Client: The target is an SRPBCC domain-containing protein from Lewinellaceae: MENTVWEFQHAVTCQASCAQIWSFLTDVTNWERLEGTTVNWIRIYGPFDTGTNGETKMPGKMPQRWVIGPVEEERLMVIEVPLEGAVFYNRTELESLEEGKTRILRTMSLAGPNAAGMTDGMQAFEQNAPLGLAKMAREIEAKVAEERKNS

The starting design is an 83-residue minibinder: SEEPSPDELEEIVERLYKKFRGKFFKLMNKIAKAAAEGNEDLLEEIAEEFEGFDDEDREDMVKLYRVFRNHSFYLGLYLLNYD

Co-folded model of the target and the binder:
């Protein structure tokens, strides 16, 4: 990856299988619900596969386009967010630790010709991203528990 | 209390951006750090650091602190668009 100027990696343990986590992550309505009032809506324009476009409408801004990059079912996904002269990458990797227990590894990065001028806001990502990932893990665990109760 | 609505969040961010322009990201990063640590007492230190930080700014900051505590990803991406 050329011109990567920032990268931040963090992880959480989730009491769910790779398949259960993947099912959660590939349903963008779960993204919308996790973000709450920080987004107006999140939309995907096709199947959850490499090359599919989506958009996220944030308050007072034009919709932010994103594209699904590499996908390896139940193991890896990369969401690519094109910016002006840069791309933000959100890479999620799943590693089974034992039955029903998975490590979720997230690697966020910013690259491209204009990326060096965009790093002022990156500290906010570093400070809060682990809390967001932990919240996601707890939501997945809660959904798994609810599905178990209803089955 | 409850989190700001999407419209209120936009208004808060716009007010702080306009008021603290050259220091906007410093302010946002300090609020984010306080939220990550779960230490609301740090907000008063922030208010003392920035010249002209009035009661309305303090109210805005508390609401942002709550958003950072609960909604980390898109708020961070949203702030990138202020570069």
């Amino acid at each position: 990856m050329e011109n990567t100027v920032w990268e931040f990696q963090h992880a959480v343990t989730c009491q769910a299988s790779c398949a259960q986590i993947w099912s959660f992550l590939t349903d963008v309505t779960n993204w919308e619900r996790l973000e709450g009032t920080t987004v107006n809506w999140i939309r995907i324009y096709g199947p959850f596969d490499t090359g599919t476009n989506g958009e996220t409408k944030m308050p007072g801004k034009m919709p932010q386009r994103w594209v699904i990059g590499p996908v390896e079912e139940e193991r890896l996904m990369v969401i690519e967010v094109p910016l002006e002269g840069a791309v933000f990458y959100n890479r999620t990797e799943l590693e089974s630790l034992e039955e029903g227990k998975t490590r979720i590894l997230r690697t966020m990065s910013l690259a491209g010709p204009n990326a060096a001028g965009m790093t002022d806001g990156m500290q906010a990502f570093e400070q809060n991203a682990p809390l967001g990932l932990a919240k996601m893990a707890r939501e997945i665990e809660a959904k798994v528990a609810e599905e178990r109760k209803n089955s | 209390s409850e989190e700001p609505s999407p419209d209120e969040l936009e208004e808060i961010v716009e007010r702080l951006y306009k008021k603290f322009r050259g220091k906007f990201f410093k302010l946002m990063n300090k609020i984010a750090k306080a939220a990550a640590e779960g230490n609301e007492d740090l907000l008063e230190e922030i208010a003392e650091e920035f010249e002209g930080f009035d009661d309305e700014d303090r109210e805005d900051m508390v609401k942002l602190y709550r958003v950072f505590r609960n909604h980390s990803f898109y708020l961070g991406l949203y702030l990138l668009n202020y570069d």

How does it sit?

Consultant: The structures and outcomes here all come from computation, not from experiments. The binder's last helix and the loop before it set Phe73, Tyr74, Leu77 and Leu80 against a largely hydrophobic surface of target strands and helices. Its first helix lies by the target loops around Thr37 and Pro59, and its second follows the target helix from Asp120 to Asn128. Each candidate makes swaps in the best design so far, the template.

Client: Is the p.Pro4Ile candidate a stronger or weaker binder than the start?

Consultant: Stronger, as predicted, so it becomes the template. In the binder's opening loop, Pro4 makes a backbone hydrogen bond to target Thr37, which Ile4 only grazes. Binder Glu3 now rests on that threonine, and binder His71 trades bonds to the backbone of target Leu34 and Glu35 for one to target Asn128. These scattered shifts don't clearly explain the gain.

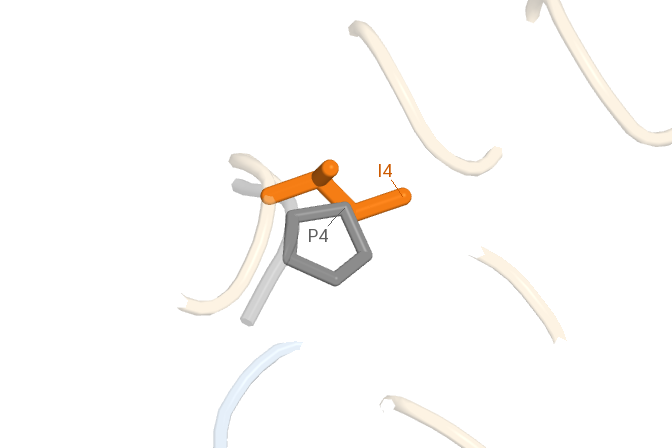
The p.Pro4Ile swap, old side chain gray and new orange; target residues, blue in close-ups, are too distant to appear here. Each close-up shows one of several predicted models, with close polar atoms joined by dashes; the text goes by what most predictions agree on, which may be fewer bonds.

Client: If p.Pro6Ala were made, would the binder lose grip?

Consultant: Yes, its predicted grip would loosen, so Pro6 stays. This first-helix proline lies against target Thr37 and Pro59, whereas alanine reaches only Pro59. The ring probably helps by bridging the two loops.

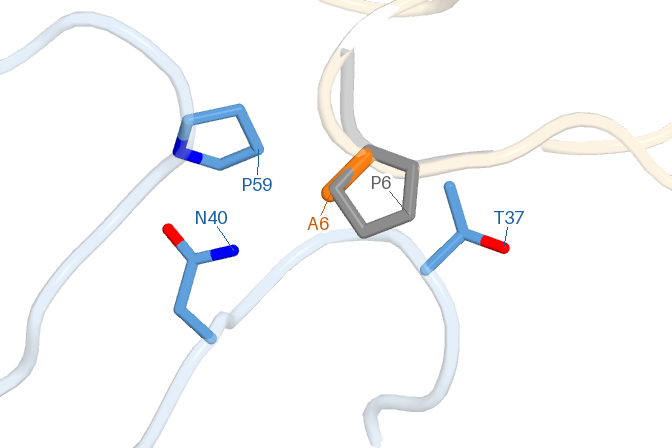
The p.Pro6Ala swap with target Thr37, Asn40 and Pro59.

Client: If the template acquires p.His71Phe and p.Tyr74Trp, which way would binding move?

Consultant: Upward, by prediction, and both carry forward. Binder loop residue 71 gives up its hydrogen bond to target Asn128 and contact with Leu131 to nestle against target Ala124, Phe125, Asn128 and Ala129. In the last helix, Trp74 loses tyrosine's bonds to target Thr56 and Glu35 but reaches target Trp66 and Val81. Better hydrophobic burial is plausible, though neither swap can take sole credit.

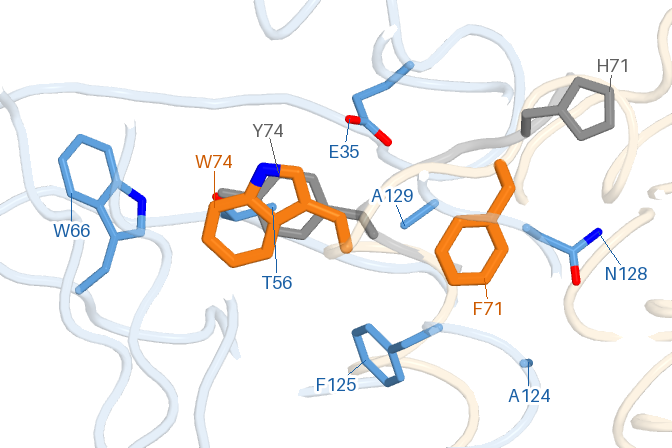
The p.His71Phe and p.Tyr74Trp swaps with target Glu35, Thr56, Trp66, Phe125 and Asn128.

Client: Is a candidate with p.Phe68Trp and p.Gly76Gln stronger or weaker?

Consultant: Far weaker in the predictions, so the template stands. Either ring at 68, in the fourth helix, only skims the target. Replacing the last helix's tiny Gly76 puts glutamine against target Ala124 and Phe125, while binder Phe71 loses Ala124. That suggests competition for space, although Trp68 may contribute.

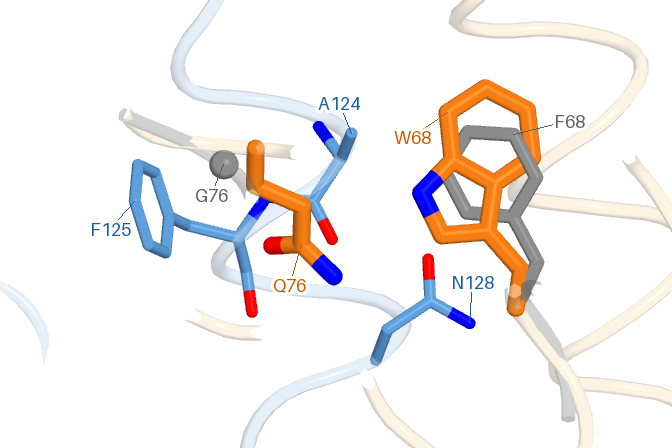
The p.Phe68Trp and p.Gly76Gln swaps with target Ala124, Phe125 and Asn128.

Client: Would p.Ser72Gly, p.Leu75Phe and p.Asp83Arg cost it grip?

Consultant: No, its modelled grip would tighten, and all three join the template. Gly72 drops serine's hydrogen bond to target Glu35, but the backbones of binder Phe73 and Trp74 now bond to that residue. Phe75 keeps leucine's contact with target Thr38. Terminal Arg83 settles against target Met118 and removes a negative charge near target Asp120, possibly easing repulsion. Their shares can't be separated.

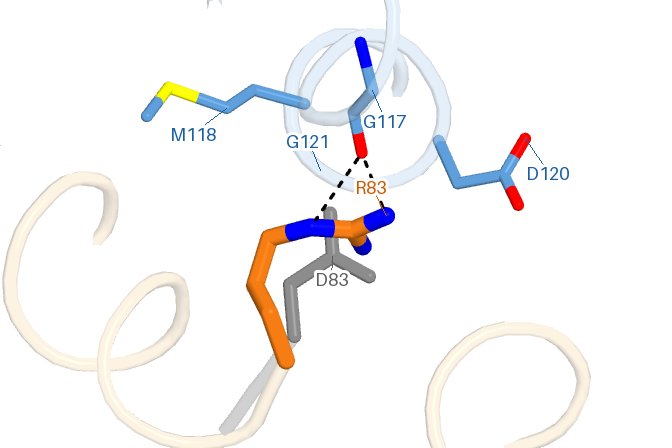
The p.Asp83Arg swap with target Gly117, Met118, Asp120 and Gly121.

Client: Where would binding go with p.Phe71Ile?

Consultant: Steeply downward, the predictions say, so Phe71 stays. Of target Ala124, Phe125, Asn128 and Ala129, isoleucine retains only Asn128. This lone swap suggests that being hydrophobic is not enough: the site seems to need the reach and flat face of the ring.

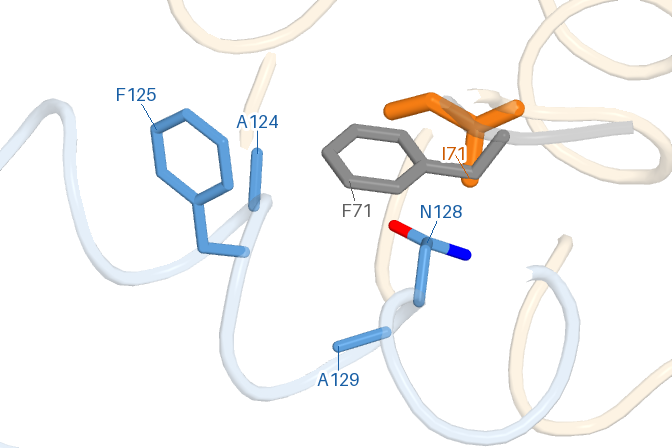
The p.Phe71Ile swap with target Ala124, Phe125, Asn128 and Ala129.

Client: Do p.Phe71His, p.Phe75Leu and p.Asn81Arg make it stronger or weaker?

Consultant: Weaker, as computed, and none is kept. His71 bonds to target Asn128 and touches Leu131, leaving phenylalanine's patch. In the last helix, Leu75 still meets target Thr38, while Arg81 stays on target Lys61 and adds a bond to the backbone of target Met62. Position 71 is the likeliest cause, though it isn't isolated here.

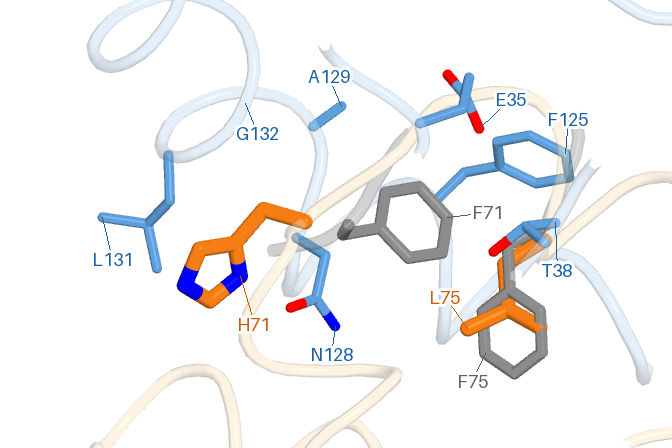
The p.Phe71His and p.Phe75Leu swaps with target Thr38, Phe125, Asn128 and Leu131.

Client: Would it lose grip with p.Arg69Pro and p.Gly76Lys?

Consultant: Yes, its predicted grip would loosen greatly, so both are dropped. Proline loses fourth-helix Arg69's faint touch on target Leu131 and could strain that helix. Lys76 covers target Ala124, Phe125 and Asn128, exactly the contacts binder Phe71 loses. Again, a long side chain at 76 appears to displace the ring.

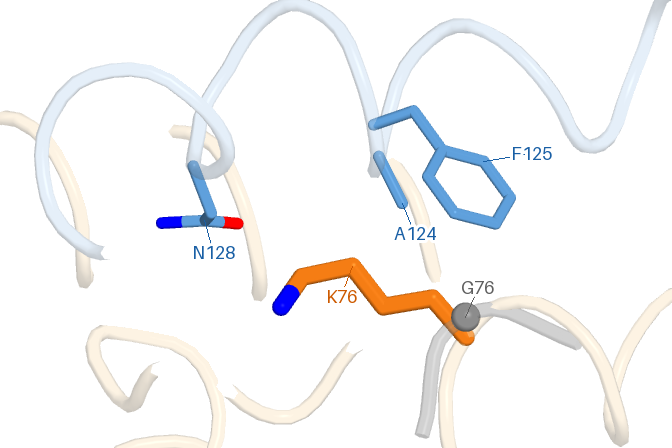
The p.Gly76Lys swap with target Ala124, Phe125 and Asn128.

Client: Suppose the template acquires p.Gly72His and p.Leu77Ile. Which way does binding move?

Consultant: Upward is the prediction, making this the new template. Where Gly72 merely brushes target Glu35, His72 contacts target Leu34 and Gly132 and hydrogen-bonds to both backbones. Ile77, in the last helix, keeps target Phe88 and Phe125 but loses Val81. Histidine's bridge between target helices is an appealing explanation, but the swaps come together.

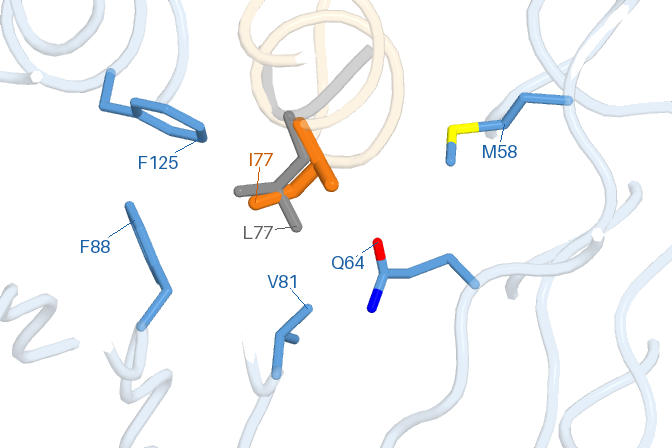
The p.Leu77Ile swap with target Val81, Phe88 and Phe125.

Client: Stronger or weaker with p.Glu14Asp and p.Phe71Trp?

Consultant: Weaker, as modelled, and the template holds. The shorter Asp14 loses the first helix's salt bridge to target Lys61. Trp71 keeps most of phenylalanine's patch but misses target Ala129, and binder Asn70 and His72 lose their bonds to target Leu34. Too short an acid, too large a ring, or both could be responsible.

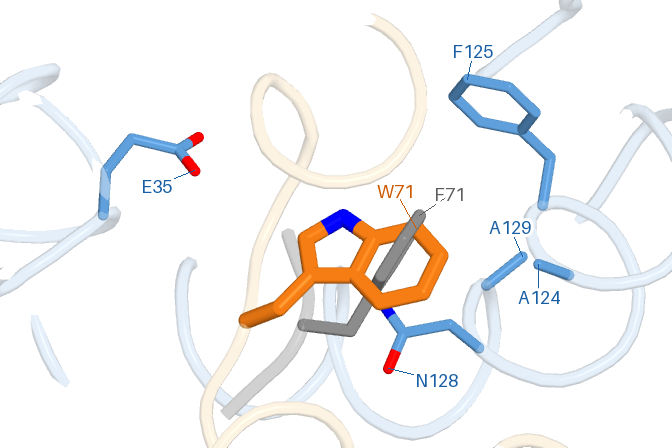
The p.Phe71Trp swap with target Ala124, Phe125, Asn128 and Ala129.

Client: Would a candidate with p.Leu9Gln, p.Phe75Asp and p.Tyr82Ile lose grip?

Consultant: Yes, severely, by prediction, so it is set aside. In the template, binder Leu9 and Phe75 both lean on target Thr38, and binder Tyr82 hydrogen-bonds to target Lys61. The candidate can't be placed reliably, so its contacts are unknown. Polar replacements may undo the hydrophobic cover around that threonine, but this is conjecture.

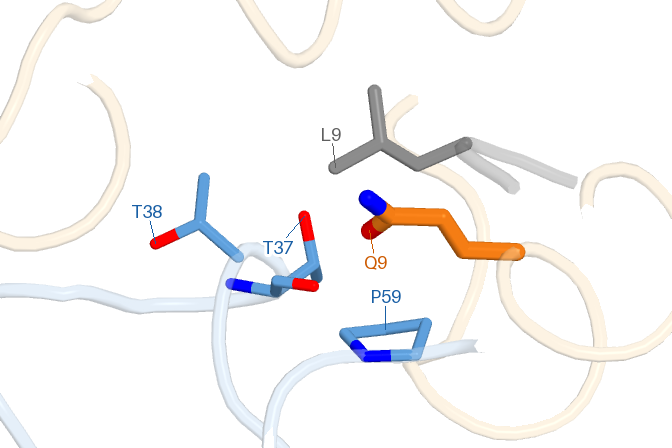
The p.Leu9Gln swap with target Thr37, Thr38 and Pro59.

Client: Which way would p.Pro6Ala move binding in the present template?

Consultant: Probably nowhere; predicted binding stays flat, and Pro6 remains. Proline and alanine now both rest on target Pro59 alone. The contact with target Thr37 that this swap removes in the earlier template is already gone, which may explain the different outcome.

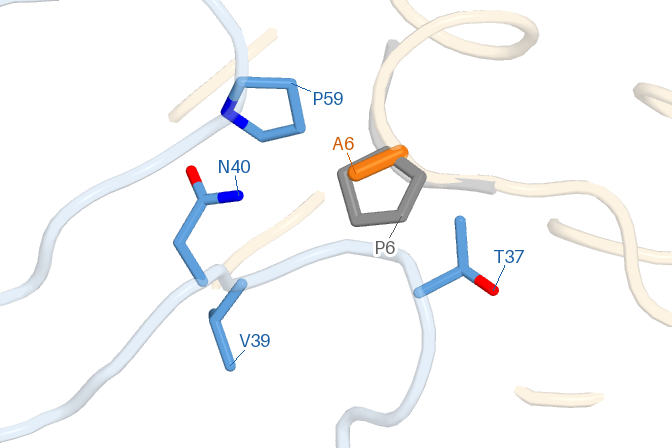
The p.Pro6Ala swap with target Thr37, Val39, Asn40 and Pro59.

Client: Is the p.Tyr78Leu candidate stronger or weaker?

Consultant: Neither; it is predicted about on par, and Tyr78 stays in the last helix. Leucine keeps target Met58 and Lys61 but loses target Pro59, including the hydrogen bond to its backbone. Binder Ile77 also reaches target Met58, so nonpolar contact may suffice here.

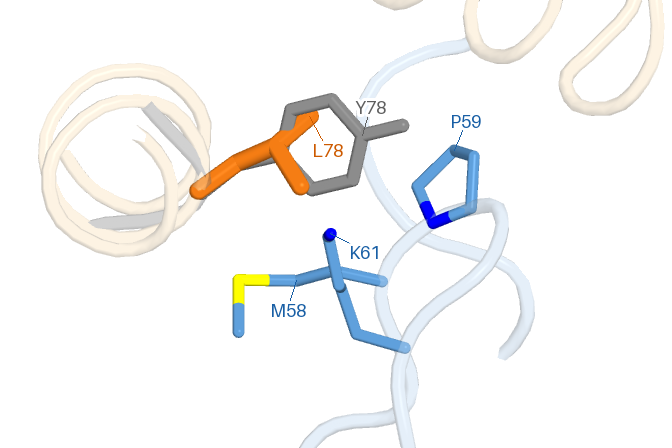
The p.Tyr78Leu swap with target Met58, Pro59 and Lys61.

Client: Would p.Glu3Arg and p.Phe25Leu loosen its hold?

Consultant: No, its computed grip stays about the same, and the template is unchanged. Binder residue 3 hardly meets target Gly36 and Thr37 with either charge. In the second helix, Leu25 keeps target Asp120 but loses Gly121, apparently at little cost.

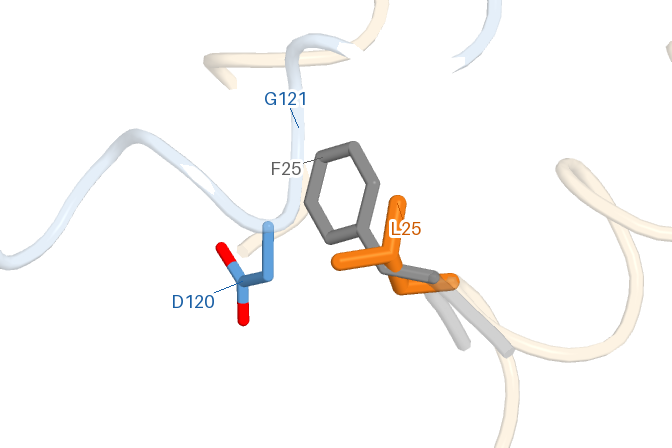
The p.Phe25Leu swap with target Asp120 and Gly121.

Client: Where would p.Phe25Gln and p.Phe71Asn take binding?

Consultant: Downward, in the predictions, so neither is adopted. Gln25 keeps target Asp120, much as leucine does. Small, polar Asn71 leaves the patch around target Phe125 and only skirts target Leu34, Gly132 and Lys135. The other swaps at 71 make that lost ring the chief suspect.

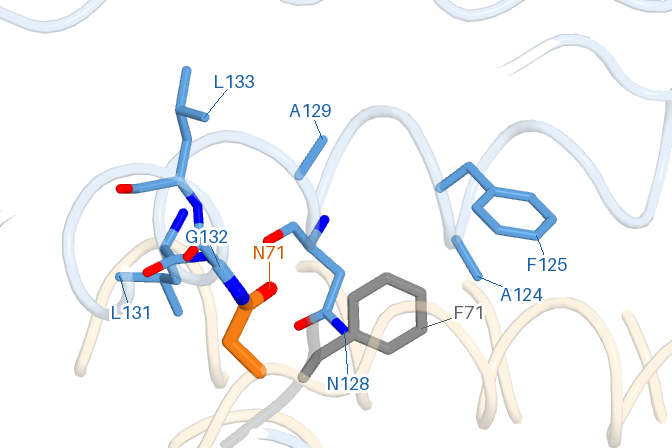
The p.Phe71Asn swap with target Ala124, Phe125, Asn128, Ala129 and Gly132.

Client: Is it stronger or weaker with p.Glu10Asp and p.Ala36Glu?

Consultant: Neither, as modelled, so the template stays. In the first helix, Asp10 keeps target Pro59 and exchanges target Gly60 for a salt bridge to Lys61. In the second, Glu36 meets target Gln127 as alanine does. Binder Tyr78 loses its bond to target Pro59, so gains and losses may cancel.

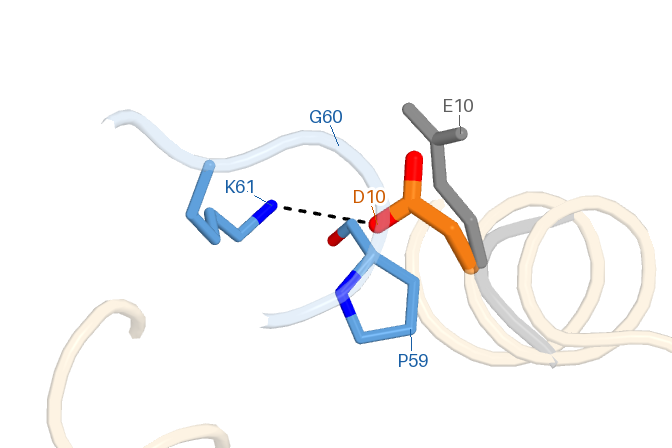
The p.Glu10Asp swap with target Pro59, Gly60 and Lys61.

Client: If p.Glu14Ala and p.Asn29Gln were made, would it lose grip?

Consultant: Yes, its expected grip would loosen sharply, and both are discarded. Ala14 cannot form the salt bridge to target Lys61. In the second helix, the longer Gln29 still bonds to target Gln123 but no longer to the backbone of target Asp120, a residue binder Phe25 also leaves. Either polar anchor, or both, could matter.

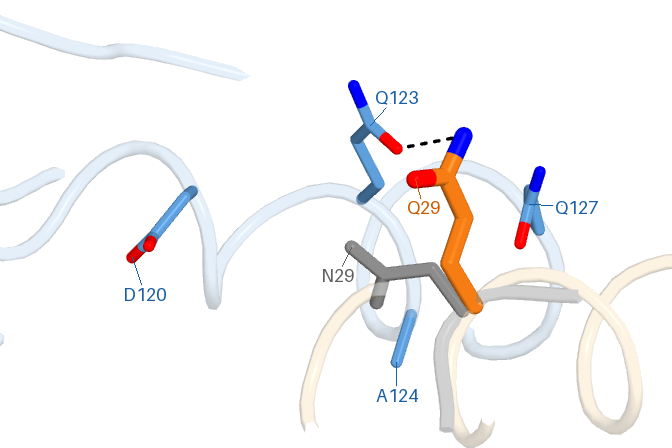
The p.Asn29Gln swap with target Asp120, Gln123, Ala124 and Gln127.

Client: If the template acquires p.Arg83Lys, which direction would binding move?

Consultant: Probably nowhere; the prediction is flat, and Arg83 stays. Arginine bonds to the backbone of target Gly117 and lies against Met118, while lysine only grazes these and target Asp120. Those particular contacts seem dispensable, at least while the positive charge remains.

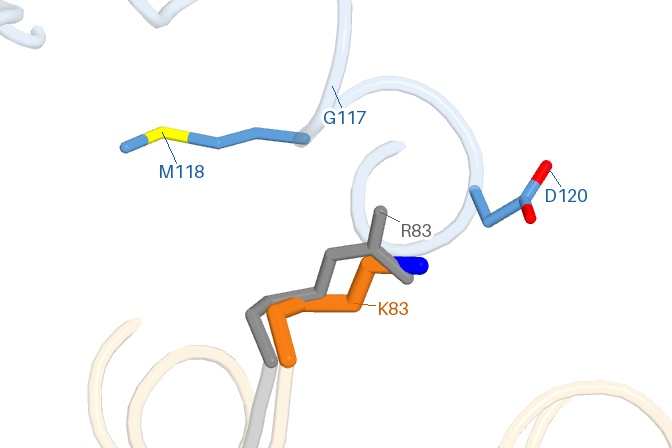
The p.Arg83Lys swap with target Gly117, Met118 and Asp120.

Client: Which design comes out best overall?

Consultant: The template carrying p.Pro4Ile, p.His71Phe, p.Ser72His, p.Tyr74Trp, p.Leu75Phe, p.Leu77Ile and p.Asp83Arg. It is predicted to bind far better than the start, with a confidently modelled interface: SEEISPDELEEIVERLYKKFRGKFFKLMNKIAKAAAEGNEDLLEEIAEEFEGFDDEDREDMVKLYRVFRNFHFWFGIYLLNYR

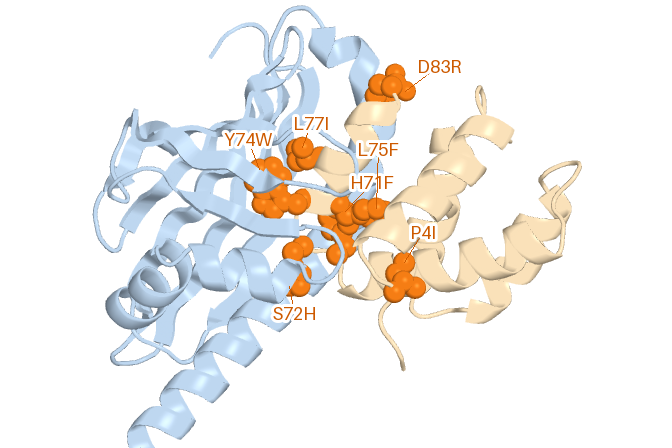
The whole final complex, target pale blue and binder pale orange, with side chains that differ from the start as orange spheres.

Client: So what does this target want from a binder?

Consultant: The predictions favor an aromatic, largely hydrophobic core at binder positions 71 to 77. The clearest preference is phenylalanine at 71, against the target helix around Phe125. Binder Phe73, Trp74 and Ile77 cover the target's strands, His72 bonds to its backbone, and binder Leu9 and Phe75 shelter target Thr38, though none of these is tested alone.

Around that core, they favor binder Ile4, for unclear reasons, and seemingly Glu14 and Asn29, whose lengths suit target Lys61 and the target Asp120 backbone respectively. Leucine is tolerated at binder positions 25 and 78, and lysine at 83.

They argue against replacing binder Phe71, or trimming Pro6 while it bridges target loops. On the evidence of combined swaps, they also disfavor long side chains at 76, polar residues at 9 and 75, and changes of reach at 14 and 29.